# Designing a nanobody against CheZ

The target is the chemotaxis protein CheZ from Thioclava, possibly a single domain of it. The site combines helical surface with neighbouring loops and presents acidic, basic and hydrophobic side chains.

Target sequence: MQQQARRVPLADLTARVGRELEALARMSISLQRALSASGIDSSLAPQIIRELQSIDRISQSLEDLGVFVSTLAEQISPDLACDADPIFASLRLQDLADALDPQHFTEIETRASEGDVSWL

The binder is a nanobody, an antibody domain with three binding loops, CDR1 to CDR3, on a supporting framework.

Starting nanobody: QVQLQESGGGLVQAGGSLRLSCAASGRTLGIDLMGWFRQAPGTEREFVAAINRSDGSTYYADSVKGRFTISIDKAKNTVYLQMNSLKPEDTAVYYCAARNIYYYGRATDYWGQGTQVTVSS

Here is the predicted structure of the unmutated complex.
């Protein structure tokens, strides 16, 4: 008897990729701000300042790709699904695979967002 | 970005019922949780109920368990809070919330503007 392949909604999967890219962009910007607030940039050699500017381009690229993928997800038919196994099997980071999988449920003991209330 | 709009608040007698609605718009695909919080004057915002958008699992604060029921209509991107056996201590501004949970275990919360619920004796 053949096993049924697990199917996931393609639009939801695509939207989750977009939001993770946007989150990485925000994280990169937060790191740049922490470095600037430390005062390190006032004593840095010019080539290091140029490397910090390169991180800014990476942040902008992540933001744009995230918005692009999120917008693309809105144009995908909600009826389309894809085979989950080959997509998730290709990922090495299990926590990322879990976050991208619309059918995965993880215990919701999240740290509060800065200043926000707890969801429990 | 996700926008949330609550409706259904109002004045009701103790023992009565109300049904709150929250319509989500914008980038609603991929939302992990939707739920309700409330805040009475002079208090911190308190969790009321949540529903996992994927599998429909529900979570309730002890103070409302058995009286309130959360539900979702995925096609309309709308979450509901059925509030039965209301008490004066349920009086508060009720806020709809949505949560995205990211790869690193961080979360982003989106909030509605709130709807007033007043329970009179």

Numbering runs sequentially along each chain and follows no antibody scheme. All structures and binding effects here come from computation, not measurement. Each variant is compared with the parent sequence, meaning the best design so far, and every replacement is in the binder.

## 1. Y102N

Y102, in CDR3, lies against the target's helical residues R19, E20 and A23. The predicted verdict on Y102N is an impaired binder, so the parent sequence stands.

The variant cannot be placed reliably on the target, which leaves its contacts unknown. Plausibly, a small polar amide is a poor cover for A23 and the nonpolar stems of R19 and E20.

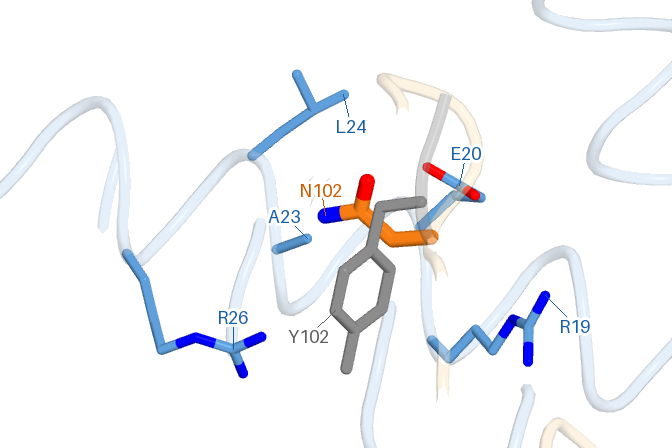
Y102N laid onto the parent's pose near target R19, E20 and A23, with the old side chain gray, the new one orange and target residues blue. Throughout, dashed lines are the polar contacts of just the one model drawn; the text counts only contacts that most of the models share.

## 2. N52V

N52, in CDR2, only grazes target F105. Following N52V, the target is predicted to be bound less well, and the replacement is dropped.

No dependable binding geometry emerges, and so slight a contact does not explain the loss. Valine lacks asparagine's hydrogen-bonding amide and branches near the backbone, either of which might disturb the loop.

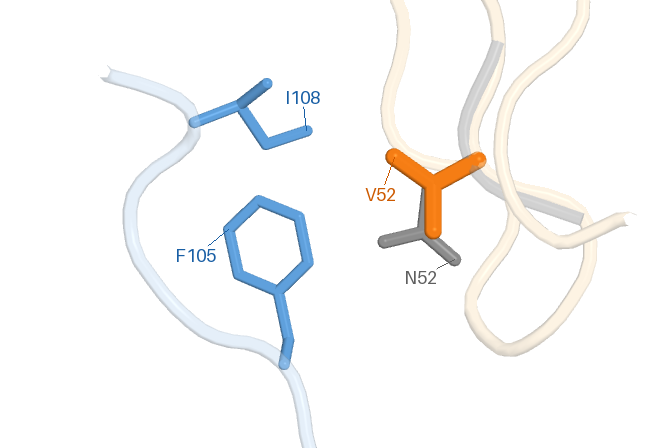
N52V laid onto the parent's pose, with target F105 and I108.

## 3. L29Y

L29, in CDR1, rests on a patch formed by target A11, A15 and A73. If L29Y is introduced, the computed verdict is impairment, and leucine stays.

The variant's position on the target is uncertain. Alanines offer a shallow nonpolar surface, which may suit leucine better than a long, rigid ring tipped with a hydroxyl.

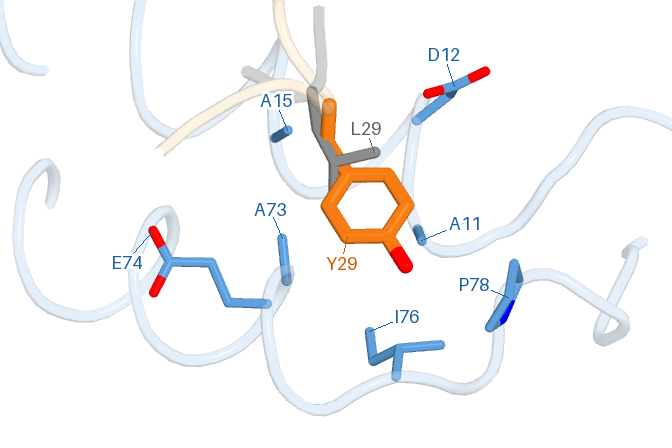
L29Y beside target A11, A15 and A73.

## 4. L33D

L33, in CDR1, touches the target's loop residue W119. When L33D is introduced, predicted binding holds about steady, and the parent sequence is kept.

D33 still touches W119 and forms a salt bridge with target R111. Binder R99 gains hydrogen bonds to the backbone of target R111 and A112, and binder I101 meets R111, while binder Y59 leaves target F105. The gains may be offset by the cost of stripping water from a carboxylate next to tryptophan. New contacts alone do not guarantee improvement.

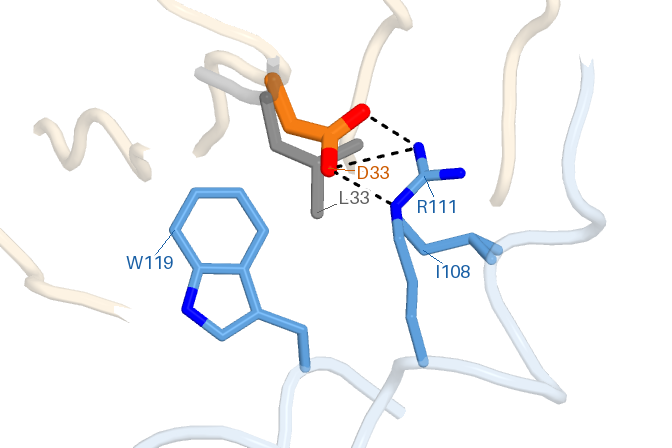
L33D with target I108, R111 and W119.

## 5. S57R

S57, in CDR2, has no consistent contact with the target. With S57R, predicted affinity improves, and this variant becomes the parent sequence.

R57 lies against target F105, while binder Y59 gives up its contact with that ring. Arginine reaches much farther than serine, and its flat, charged guanidinium group is well suited to aromatic faces, which may account for the gain.

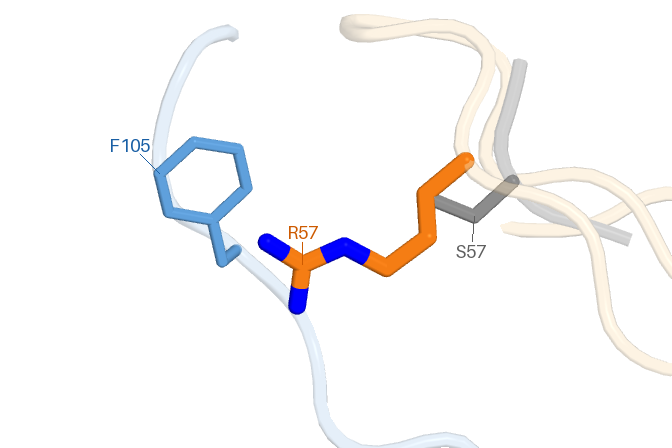
S57R beside target F105.

## 6. G30N

G30, in CDR1, hydrogen-bonds through its backbone to target D12 and R19. The G30N variant is predicted to be an improved binder and is carried forward.

N30 keeps the backbone bond to R19 and also rests against that residue, though the D12 bond disappears. Elsewhere, binder S54 meets target P102, binder Y59 meets target E109, and binder R99 bonds to the backbone of target R111. Binder N100 loses its hydrogen bond to R19, while I101 and Y102 lose contact with target T106 and E20, respectively. Extra coverage of R19 may help, but the rearrangement is too broad to single out a cause.

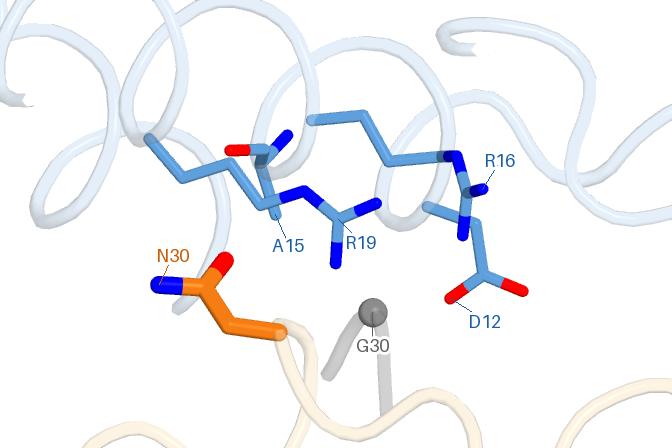
G30N among target D12, A15, R16 and R19.

## 7. D32Y

D32, in CDR1, forms salt bridges with target R16 and R19. Following D32Y, the target is expected to be bound far worse, so aspartate remains.

The prediction settles on no trustworthy arrangement. R16 and R19 are about a helical turn apart, where one carboxylate can engage both. Tyrosine probably fails by removing that charge and adding bulk.

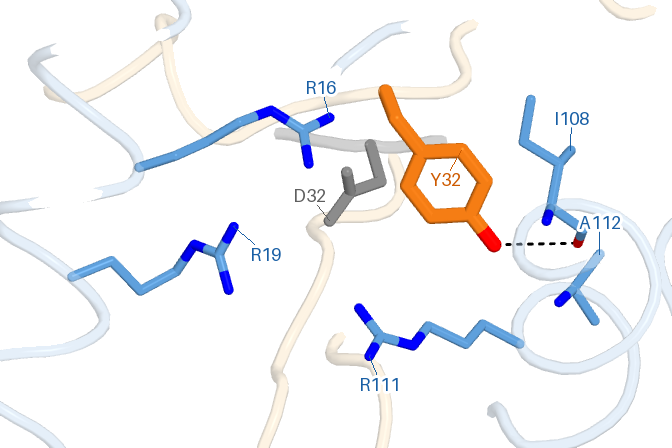
D32Y with target R16 and R19.

## 8. Y103L and Y104M

Both CDR3 tyrosines hydrogen-bond through their backbones to target E20. Y103 also contacts target D95, L96 and A99, while Y104 covers target E20, A23, L24 and M27. If Y103L and Y104M are introduced together, the predicted verdict is severe impairment, and neither is kept.

This variant cannot be positioned with confidence. Both new side chains are hydrophobic, which suggests that hydrophobicity alone is insufficient. Broad rings may fill this surface and hold the backbone against E20, although the loss cannot be assigned to either replacement.

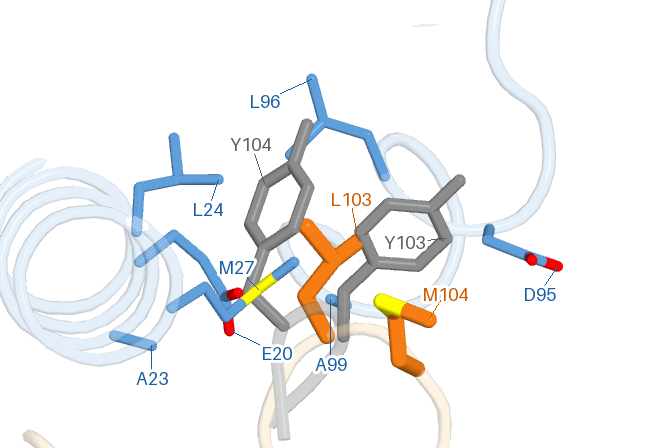
Y103L and Y104M with target E20, A23, L24, M27, D95, L96 and A99.

## 9. L29V

Binder L29 still sits on target A11, A15 and A73. When L29V is introduced, predicted binding declines sharply, and the parent sequence is unchanged.

Again no reliable complex is obtained. Valine may be too short to reach the alanines. Since the larger tyrosine also fares worse, this patch appears to select for leucine's size and shape.

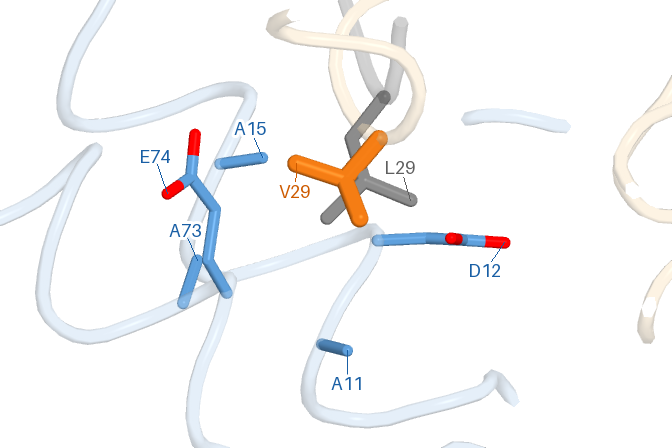
L29V beside target A11, A15 and A73.

## 10. G105D

G105, in CDR3, makes a backbone hydrogen bond to target R111. With G105D, computed affinity rises above the parent's, and the replacement is adopted.

D105 preserves that bond and adds a salt bridge with target R26. The likely benefit is a new charge pair gained without sacrificing the existing interaction.

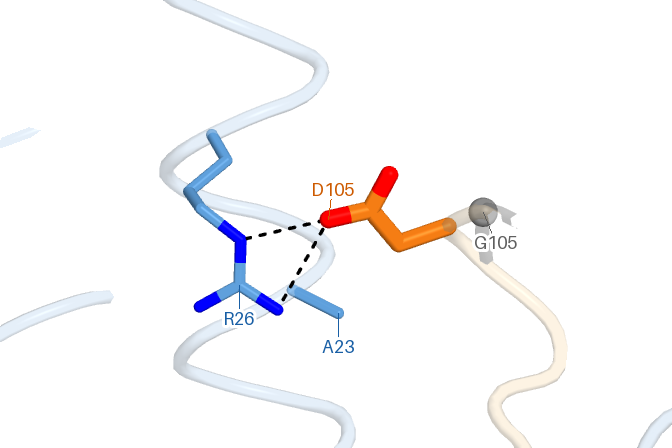
G105D near target A23 and R26.

## 11. R27K and R106H

R27, in CDR1, forms a salt bridge with target E22. R106, in CDR3, only brushes target R111, E114 and G115. The variant carrying R27K and R106H is predicted to be an impaired binder, and both arginines stay.

K27 keeps the salt bridge, and H106 makes marginal contact with target S113. Binder Y59 loses target L120, and binder R99 loses hydrogen bonds to the backbone of target R111 and E114. A looser hold on the target's C-terminal stretch may be the cause, but neither replacement is tested alone.

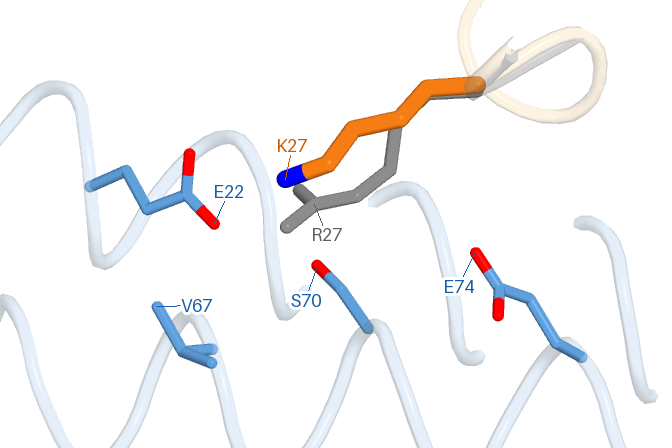
R27K with target E22, V67, S70 and E74.

## 12. D55T and R99V

D55, in CDR2, skims target F105. R99, in CDR3, touches target W119 and hydrogen-bonds to the backbone of target R111, A112, E114 and V117. Following D55T and R99V, the target is predicted to be bound better, and both enter the parent sequence.

T55 contacts target Q103. V99 gives up the hydrogen bonds and nestles against target I108, W119 and L120. Binder L33 now touches target E109, and binder N52 hydrogen-bonds to it. In the framework, F47 moves from target L120 to V117, while F37 loses V117 and S118.

A compact hydrophobic cluster may be worth more than polar bonds to a probably flexible tail. Removing the charge of D55 could also help, so the credit belongs to the pair.

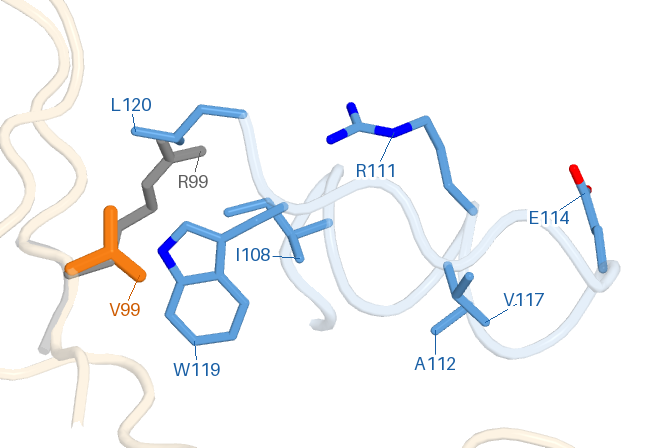
R99V among target I108, V117, W119 and L120.

## 13. R57D

In the current parent, binder R57 lies against target F105, hydrogen-bonds to the backbone of target Q103 and forms a salt bridge with target E109. If R57D is introduced, the computed verdict is impairment, so arginine is retained.

D57 loses these interactions and puts a negative charge close to E109. Binder Y59 regains F105, but this apparently does not make up for turning attraction into repulsion.

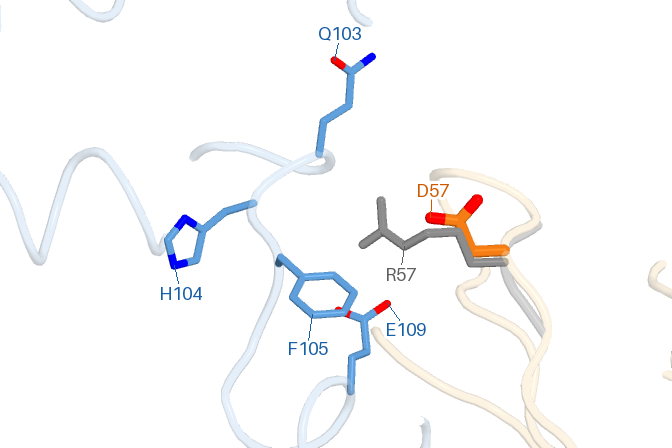
R57D with target Q103, F105 and E109.

## 14. Y102V

Binder Y102 now contacts target R19 and E20. When Y102V is introduced, modelled binding stays about level, and the parent sequence keeps its tyrosine.

V102 touches the same residues. Binder S54 gains a hydrogen bond to target D12, and binder N100 gains one to R19. The ring therefore seems dispensable. Together with the poorer Y102N result, this suggests that nonpolar surface is what matters, although the two variants have different parents.

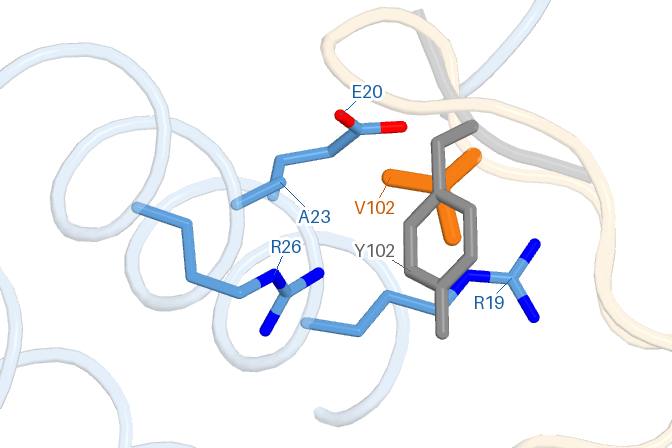
Y102V with target R19, E20, A23 and R26.

## 15. R57K

Binder R57 engages target Q103, F105 and E109. With R57K, predicted affinity is diminished, and the replacement is dropped.

K57 retains only a glancing contact with F105, losing both the hydrogen bond and the salt bridge. Positive charge alone appears insufficient. Arginine's reach and its flat group of hydrogen-bond donors would explain its advantage over serine, aspartate and lysine alike.

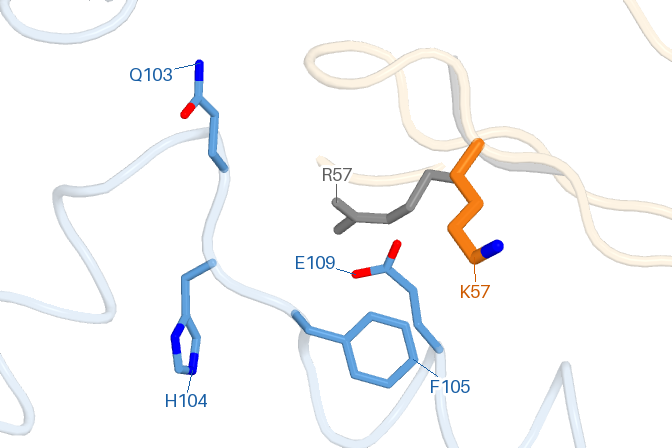
R57K with target Q103, F105 and E109.

## What this target wants from a binder

The best design overall comes from variant 12 and carries G30N, D55T, R57, V99 and D105, the last three from S57R, R99V and G105D. It is predicted to bind far better than the starting nanobody, with a confidently modelled interface.

Final nanobody: QVQLQESGGGLVQAGGSLRLSCAASGRTLNIDLMGWFRQAPGTEREFVAAINRSTGRTYYADSVKGRFTISIDKAKNTVYLQMNSLKPEDTAVYYCAAVNIYYYDRATDYWGQGTQVTVSS

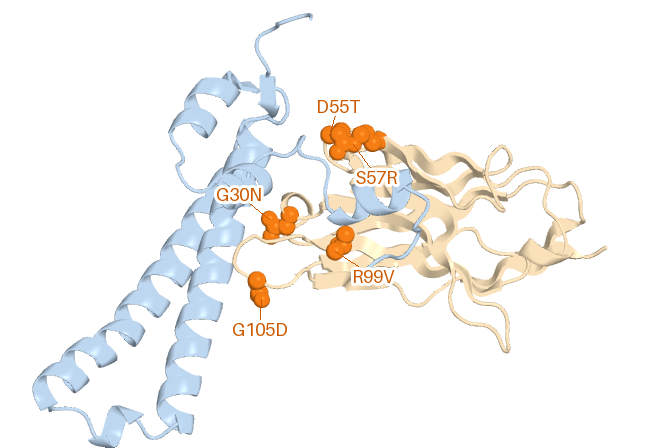
The final complex, with the target pale blue, the binder pale orange and side chains that differ from the start shown as orange spheres.

On the helical surface, the predictions favor matched charges and closely fitting side chains. Binder D32 pairs with target R16 and R19, and binder D105 with target R26. Binder L29 suits the patch around target A15 and A73, while N30 lies against target R19. The binder's Y103 and Y104, tested only together, anchor CDR3 around target E20, L24 and L96. Binder position 102 accepts either tyrosine or valine.

Toward the target's C-terminus, the predictions favor arginine at binder position 57, spanning target Q103, F105 and E109. They also favor V99 against target I108, W119 and L120, in combination with T55 beside target Q103. Binder position 33 tolerates leucine or aspartate in the parent where it is tested.

In the binder, the predictions argue against tyrosine or valine at 29, tyrosine at 32, valine at 52, aspartate or lysine at 57, and asparagine at 102. They also disfavor the pairs Y103L with Y104M and R27K with R106H. Even a replacement that preserves charge or hydrophobicity can lower predicted affinity when its shape does not fit.